# Nanobody variants against a bacterial DUF2442 domain-containing protein

Target: MKIIEKYQEEIQDLAIKSAHYIGDFAIRISFSDGAEKLVDFKPFLNANNHPEIKKYEKEENFKQFKIMNGNLDWNDFELCFPFEDLYHNTILHEESSAIS

Starting nanobody, numbered sequentially along the chain: QVQLQESGGGLVQAGGSLRLTCALSERTSSILLVGWFRQPPGKEREFVASLGWSTGSTHYTDSVKGRFTISRDNAENTLYLQMNSLKTEDTAVYYCAAAGRLPNTPGAYVRYWGQGTQVTVSS

Computed backbone of the complex, before any changes:
Amino acid sequence: MKIIEKYQEEIQDLAIKSAHYIGDFAIRISFSDGAEKLVDFKPFLNANNHPEIKKYEKEENFKQFKIMNGNLDWNDFELCFPFEDLYHNTILHEESSAIS
Amino acid sequence: QVQLQESGGGLVQAGGSLRLTCALSERTSSILLVGWFRQPPGKEREFVASLGWSTGSTHYTDSVKGRFTISRDNAENTLYLQMNSLKTEDTAVYYCAAAGRLPNTPGAYVRYWGQGTQVTVSS
């Protein structure tokens, strides 16, 4: 699936405005254009056994996200997702913002 | 794997300027975020500035806003930190950092560090 839309231009101006943990590794994300997305990180966490990701399977570590550069960030770059994957709710897909 | 190498540190008088350079081993598609951190003497490493690799968006810690500028050169795969109006409290080892893709792990981006460059600001 190709993500060839005017959103590529609009996403360059978009940012995460707020993000609220709602439990069970799900975060409600509000974007600067008024969009809201409920993003479920549990399938991503379950699919990845890499040591650098594994610590975030503990809820207390996962909850410590913050907004940096208009995007979600865990522990100063330790875990990050492409903005476009959060905006399109596609964090489990191989097709990400690096679609080039 | 992303490899990072800083340069441009040194001794400078308060009020002076320095430009730090970070050479990255990977180009573009494996990097999500880049940034600078610093470790003052006897303190923990702290965030200074970051730049979204594709978006160009920037963020600065409050103490450096208006004095420091993060930028990049796509052609040379290089990250810069221009530091103006330096203060003695800016003395630290400065580290370049990047959030890059892990090999063989779909969707995951993790942090890579450079080795650091010393900046010393004398009064």
């Amino acid at each position: 699936m190709k993500i060839i839309e005017k959103y590529q231009e609009e996403i360059q101006d978009l940012a995460i405005k707020s993000a609220h943990y709602i439990g069970d590794f799900a975060i409600r994300i509000s974007f600067s254009d008024g969009a809201e997305k409920l993003v479920d990180f549990k399938p991503f966490l379950n699919a990845n056994n890499h040591p650098e990701i594994k610590k975030y399977e503990k809820e207390e570590n996962f909850k410590q996200f913050k907004i940096m550069n208009g995007n979600l960030d865990w522990n100063d770059f330790e875990l990050c997702f492409p903005f476009e994957d959060l905006y399109h709710n596609t964090i489990l897909h191989e097709e990400s913002s690096a679609i080039s | 794997q992303v490899q990072l190498q800083e340069s441009g540190g040194g001794l400078v008088q308060a009020g002076g300027s320095l430009r730090l350079t970070c050479a990255l081993s990977e180009r573009t598609s494996s990097i999500l975020l880049v940034g600078w951190f610093r470790q003052p003497p006897g303190k923990e490493r702290e965030f200074v500035a970051s730049l979204g690799w594709s978006t160009g968006s920037t963020h600065y810690t409050d103490s450096v806003k208006g004095r420091f500028t993060i930028s990049r050169d796509n052609a040379e795969n290089t990250l810069y930190l221009q530091m103006n109006s330096l203060k003695t409290e800016d003395t630290a080892v400065y580290y370049c950092a990047a959030a890059g893709r892990l090999p063989n792990t779909p969707g995951a981006y993790v942090r890579y560090w450079g080795q650091g460059t010393q900046v010393t600001v004398s009064s």

All structures and changes in binding were computed, not measured.

## p.Leu32Ile/p.Val34Phe/p.Arg101Phe

This variant was predicted to lower affinity relative to the starting nanobody and was dropped. In CDR1, Leu32 had packed against target Cys80, Phe81 and Pro82, while Val34 grazed target Phe77; Arg101 in CDR3 had no stable partner. The variant could not be placed reliably, so altered CDR1 packing was only one possible cause.

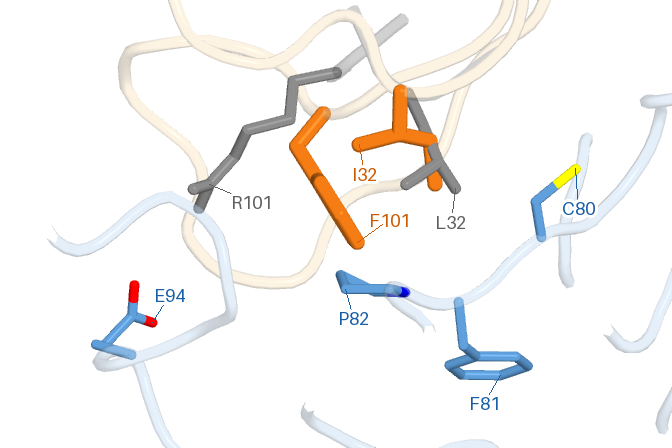
Mutations p.Leu32Ile/p.Arg101Phe overlaid on the earlier pose near target Cys80, Phe81 and Pro82, with old side chains gray, new ones orange and target residues blue. Dashes in these pictures mark polar contacts in a single prediction; the text goes by what most predictions agree on, which may be fewer bonds.

## p.Ser57Arg/p.Ala97Leu/p.Gly107Leu

Under these mutations, predicted binding was worse, and the starting nanobody remained the current lead. Ala97 in CDR3 had rested against target Phe77. Ser57 in CDR2 had brushed target Asn69, and Gly107 target Phe44, Cys80 and Phe81. Enlarging all three may have crowded the interface, but no dependable model emerged to show it.

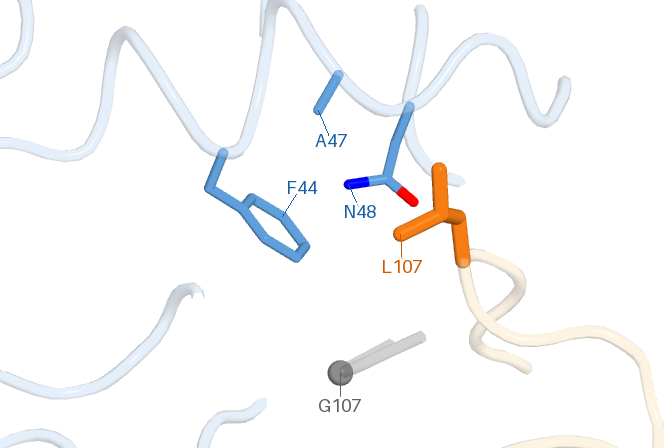
Mutation p.Gly107Leu overlaid on the earlier pose near target Phe44, Ala47 and Asn48.

## p.Leu102Ile/p.Ala108Gly

This CDR3 variant was modelled to bind more strongly and became the current lead. Ile102 packed against target His50, as leucine had. Position 108 kept a glancing contact with target Phe44 and exchanged one with Ile53 for others with Cys80 and Phe81. Losing a methyl group may have let the loop settle differently, though neither mutation could be credited alone.

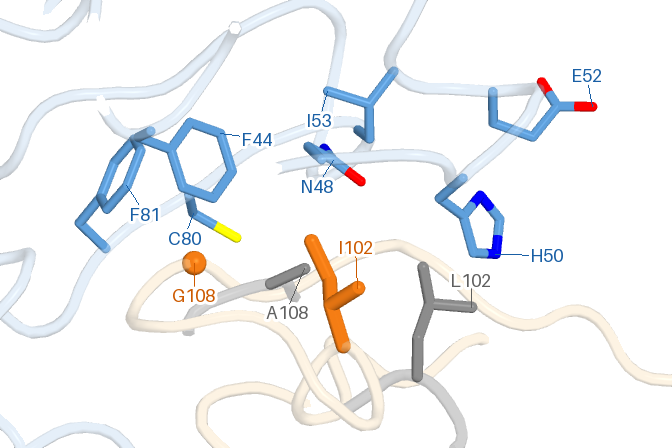
Mutations p.Leu102Ile/p.Ala108Gly with target Phe44, His50, Ile53, Cys80 and Phe81.

## p.Ile102Phe

Judged against the current lead, p.Ile102Phe diminished predicted binding, so isoleucine stayed. Both side chains packed against target His50, leaving the loss unexplained by contacts. A broad, rigid ring may have fitted less well than an aliphatic side chain.

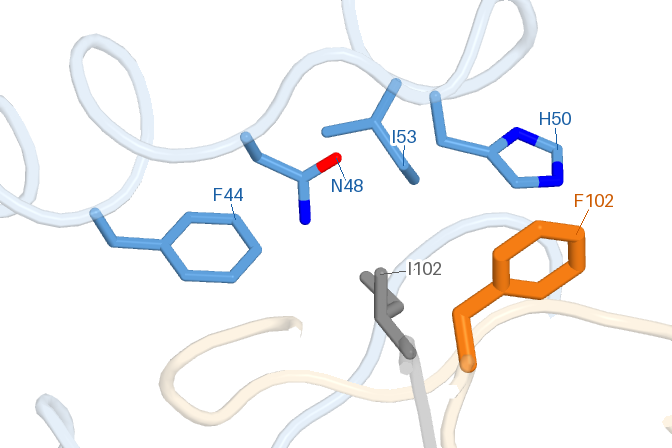
Mutation p.Ile102Phe with target Phe44, Asn48, His50 and Ile53.

## p.Ser29Arg/p.Ser54Met

This variant was predicted to enhance affinity, and both mutations were carried forward. Neither position 29 in CDR1 nor 54 in CDR2 engaged the target consistently, before or after. Elsewhere, framework Phe47 gained packing against target Asp76, and Ile102 against target Asn48. The effect appeared indirect, perhaps through loop shape or added positive charge near an acidic target.

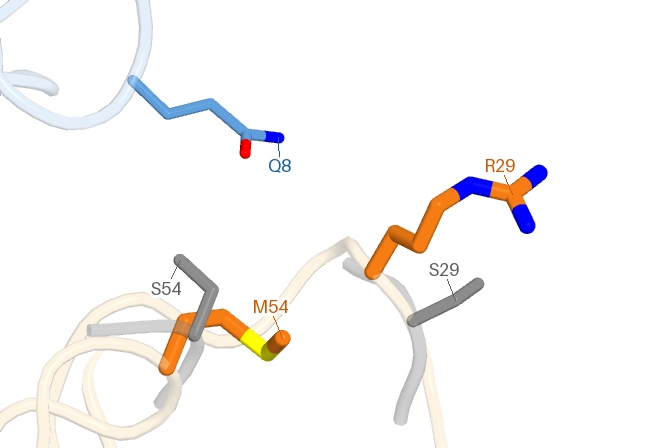
Mutations p.Ser29Arg/p.Ser54Met with target Gln8.

## p.Ala99Val

Under p.Ala99Val, predicted binding was far worse, and the mutation was discarded. Ala99 in CDR3 had packed against target Phe77, whereas the valine variant had no well-defined binding mode. Valine adds just two methyl groups, which suggested very little spare room beside that ring.

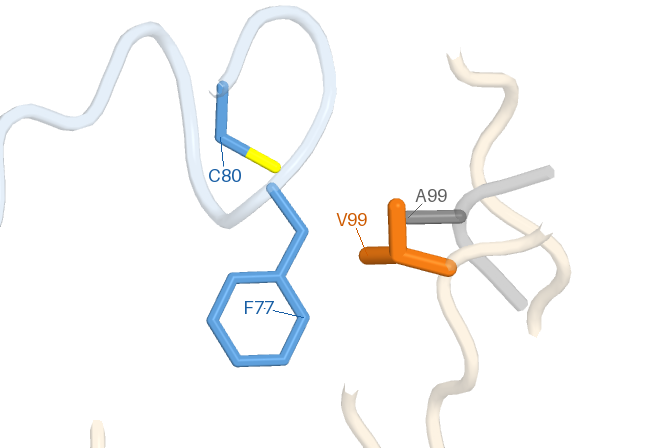
Mutation p.Ala99Val with target Phe77 and Cys80.

## p.Leu33Arg

In this CDR1 variant, the modelled association was stronger than in the current lead, which it replaced. Arg33 kept leucine's packing against target Phe77 and added a hydrogen bond to target Asn69. In CDR2, Ser50 gained packing against the same Phe77, and Ser57 against Asn69. Arginine probably suited the site because its aliphatic stem can lie along a ring while its tip reaches a polar partner.

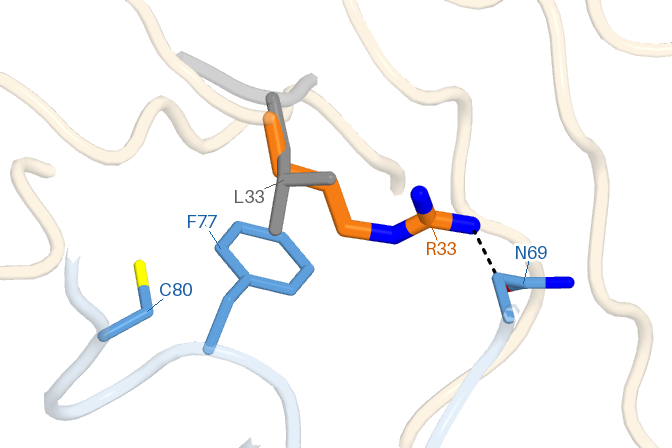
Mutation p.Leu33Arg with target Asn69, Phe77 and Cys80.

## p.Met54Ser

Against the current lead, this reversion made essentially no difference to predicted binding, and Met54 was retained. Neither residue had a lasting target contact. Methionine thus seemed dispensable, pointing to Arg29 as the likelier source of their earlier joint gain.

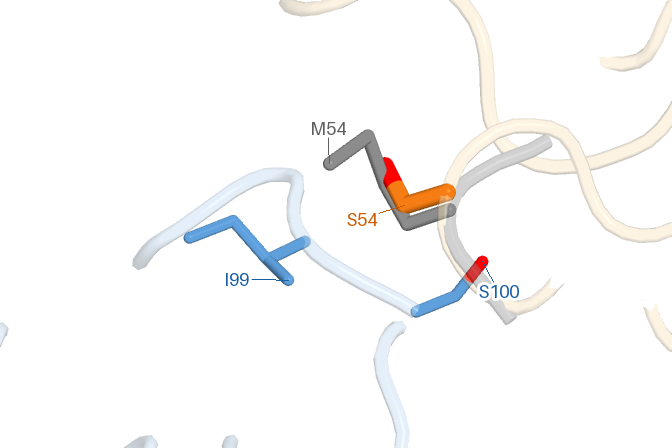
Mutation p.Met54Ser with target Ile99 and Ser100.

## p.Gly35Met/p.Ala99Leu/p.Gly108Asp

This variant was predicted to lower affinity sharply and was rejected. Gly35 and Ala99 had both lain by target Phe77, and Gly108 had skimmed target Phe44, Cys80 and Phe81. The variant's position on the target was uncertain. Leu99 plausibly repeated the crowding inferred for valine, but a long Met35 or a charged Asp108 beside aromatic rings could also have contributed.

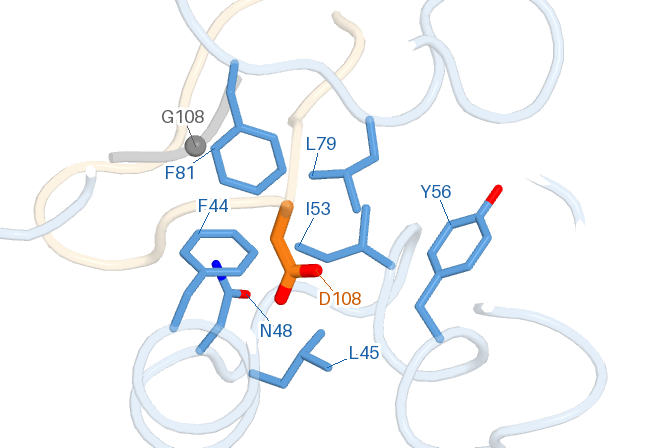
Mutation p.Gly108Asp overlaid on the earlier pose near target Phe44, Ile53, Leu79 and Phe81.

## p.Thr105Asn/p.Val110Asn

With these CDR3 mutations, computed binding was much worse, and neither was kept. Thr105 had packed against target Phe44 and Asn48, and Val110 against target His50 and Ile53. No reliable complex was obtained. Replacing two β-branched side chains with polar amides probably sacrificed nonpolar packing.

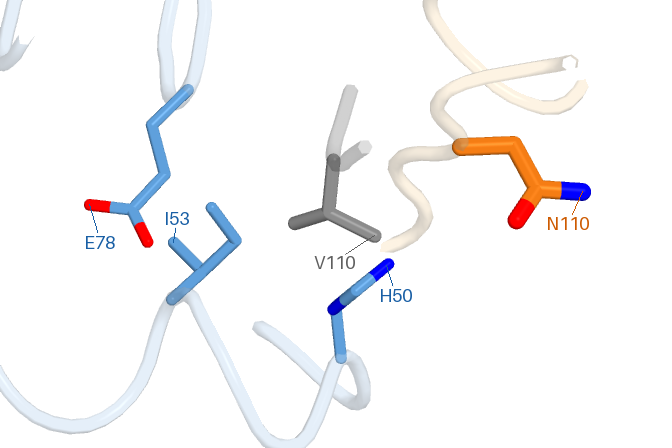
Mutation p.Val110Asn with target His50, Ile53 and Glu78.

## p.Ser57Glu/p.Thr105Ser

This variant was modelled to bind about as strongly as the current lead, which stayed in place. Glu57 kept its packing against target Asn69 and added a hydrogen bond to it. Ser105 traded threonine's packing against target Phe44 and Asn48 for a hydrogen bond to Asn48. The polar gains may have offset the lost packing, or simply been worth little in competition with water.

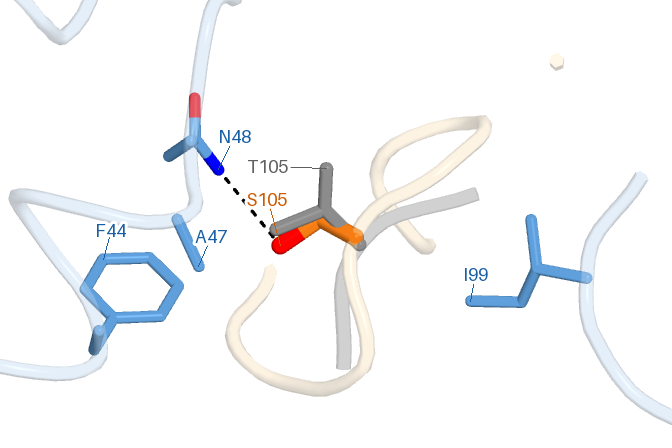
Mutation p.Thr105Ser with target Phe44, Ala47 and Asn48.

## p.Asn104Asp/p.Tyr109Phe/p.Arg111Glu

Relative to the current lead, this CDR3 variant greatly diminished predicted binding and was set aside. Arg111 had formed a salt bridge and a backbone hydrogen bond with target Glu78, bonded to the backbone of target Asn75 and Asp76, and packed against Phe77 and Glu78. Tyr109 had paired backbones with target Cys80 and packed against Cys80 and Pro82; Asn104 had no regular partner. The variant yielded no convincing pose. Charge reversal at 111, among acidic target residues, was the likeliest cause, although it was not isolated.

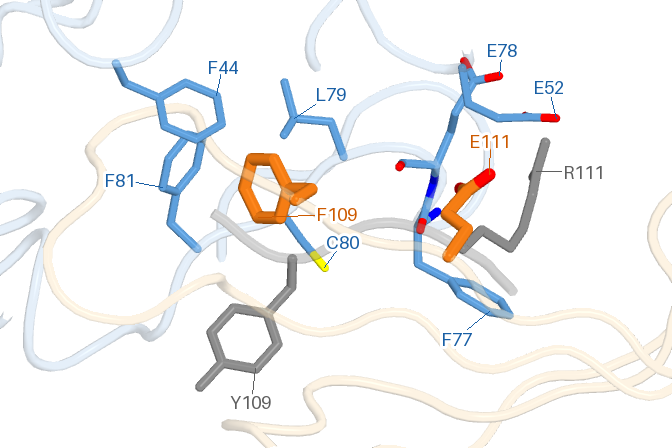
Mutations p.Tyr109Phe/p.Arg111Glu overlaid on the earlier pose near target Phe77, Glu78 and Cys80.

## p.Ser57Thr/p.Gly107Ser/p.Tyr109Arg

This variant was computed to enhance affinity and became the current lead. Ser107 replaced glycine's backbone hydrogen bond to target Ile91 with a hydrogen bond to target Asp85, and packed against both. Arg109 kept the backbone pairing and packing with target Cys80 but lost Pro82. Thr57 packed against target Asn69 as serine had, while Thr105 lost target Asn48. A small hydroxyl donor beside a carboxylate, and more positive charge overall, could each have helped.

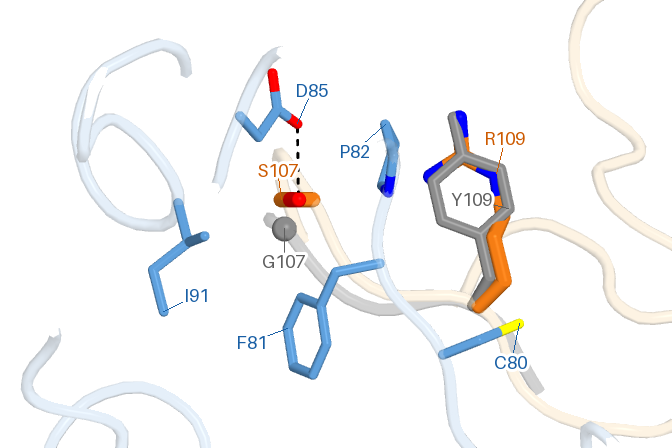
Mutations p.Gly107Ser/p.Tyr109Arg with target Cys80, Pro82, Asp85 and Ile91.

## p.Ser107Glu/p.Arg109Phe/p.Val110Leu

Under these mutations, predicted binding was far worse, and the current lead was unchanged. Glu107 lost serine's hydrogen bond to target Asp85 and put a like charge beside it, packing against target His93 instead. Phe109 kept the backbone bond to target Cys80 and regained Pro82. Leu110 added target Glu52 to its contacts with His50 and Ile53. Ile102 also reached target Ile53, while Ala99 lost target Phe77. Repulsion at 107 probably outweighed the added packing, though the mutations were not separated.

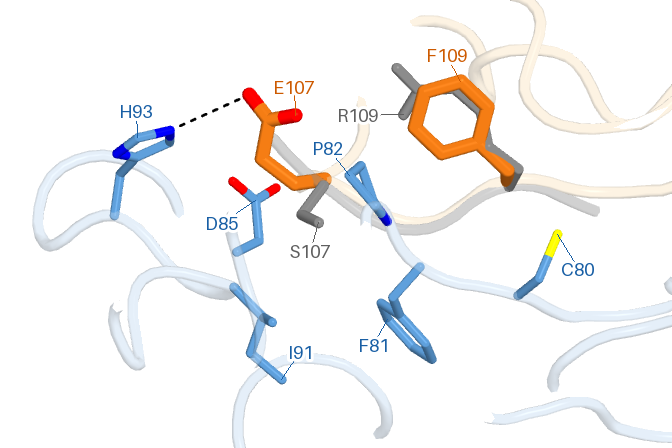
Mutations p.Ser107Glu/p.Arg109Phe with target Cys80, Pro82, Asp85 and His93.

## p.Ile102Ser/p.Arg111Trp

In this variant, the modelled association was much weaker than in the current lead, and it was not pursued. Ile102 had packed against target Phe44 and Asn48, and Arg111 had engaged target Asn75 through Glu78. The complex could not be modelled with confidence. Serine offers little nonpolar surface and tryptophan cannot form a salt bridge, so either change could have been costly.

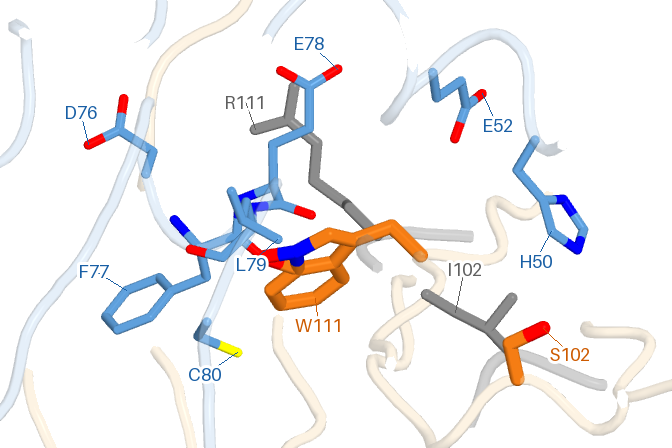
Mutations p.Ile102Ser/p.Arg111Trp with target His50, Asp76, Phe77 and Glu78.

## p.Gly35Ser/p.Gly108Ala

Compared with the current lead, this variant severely diminished predicted binding, and both glycines stayed. Gly35 had lightly touched target Phe77, and Gly108 target Phe44, Cys80, Phe81 and Pro82. No clear pose was found. Even small side chains may have disturbed the fit or backbone shape. Because the starting nanobody had accommodated Ala108, the cause may have been Ser35 or the changed surroundings of position 108.

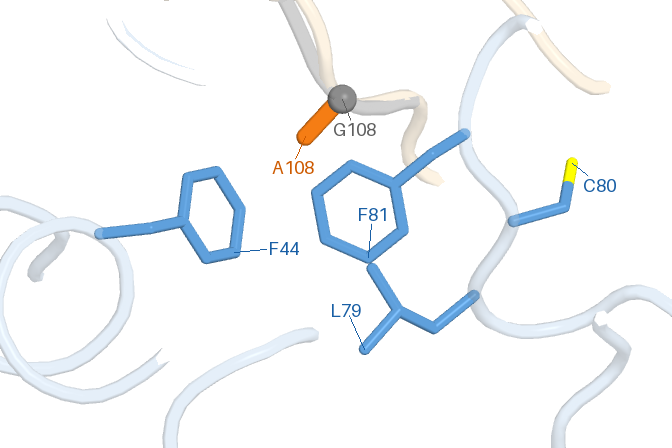
Mutation p.Gly108Ala with target Phe44, Leu79, Cys80 and Phe81.

## The best design and what the predictions favored

The best design carried p.Ser29Arg/p.Leu33Arg/p.Ser54Met/p.Ser57Thr/p.Leu102Ile/p.Gly107Ser/p.Ala108Gly/p.Tyr109Arg. Its interface was modelled with confidence, and its predicted binding was far better than the starting nanobody's.

Final sequence: QVQLQESGGGLVQAGGSLRLTCALSERTRSILRVGWFRQPPGKEREFVASLGWMTGTTHYTDSVKGRFTISRDNAENTLYLQMNSLKTEDTAVYYCAAAGRIPNTPSGRVRYWGQGTQVTVSS

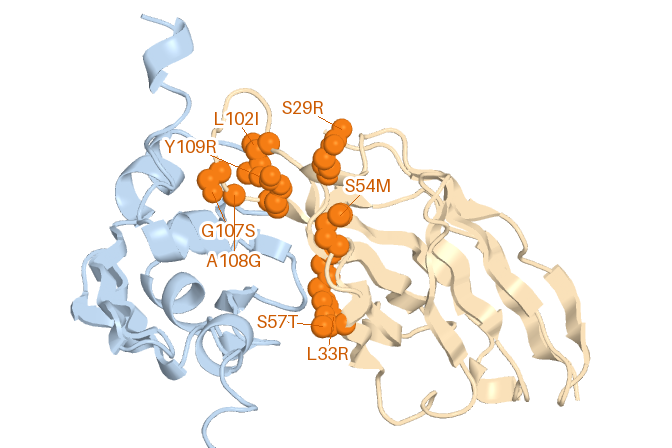
The final complex, with the target pale blue, the nanobody pale orange and side chains that differ from the start as orange spheres.

The predictions favored a close fit around target Phe77, supplied by binder Arg33, Phe37, Ser50, Ala97, Ala99 and Arg111. Alanine was preferred to valine at 99, and arginine to leucine at 33, although Arg33's hydrogen bond to target Asn69 was absent from the final model.

Along the target's Glu78–Cys80 strand, they favored Arg111, with its salt bridge and hydrogen bonds, and backbone pairing from position 109, which tyrosine, phenylalanine and arginine could all provide. Small, polar Ser107 suited target Asp85. Moderately sized nonpolar side chains completed the interface: Leu32 against target Cys80 to Pro82, Ile102 against target Phe44 and Asn48, and Val110 against target His50 and Ile53.

The predictions argued against extra bulk beside target Phe77 and an aromatic ring at binder position 102. With less certainty, because these mutations came in groups, they also disfavored acidic residues at 107 or 111, polar replacements at 102 or 110, and giving up the glycines at 35 and 108.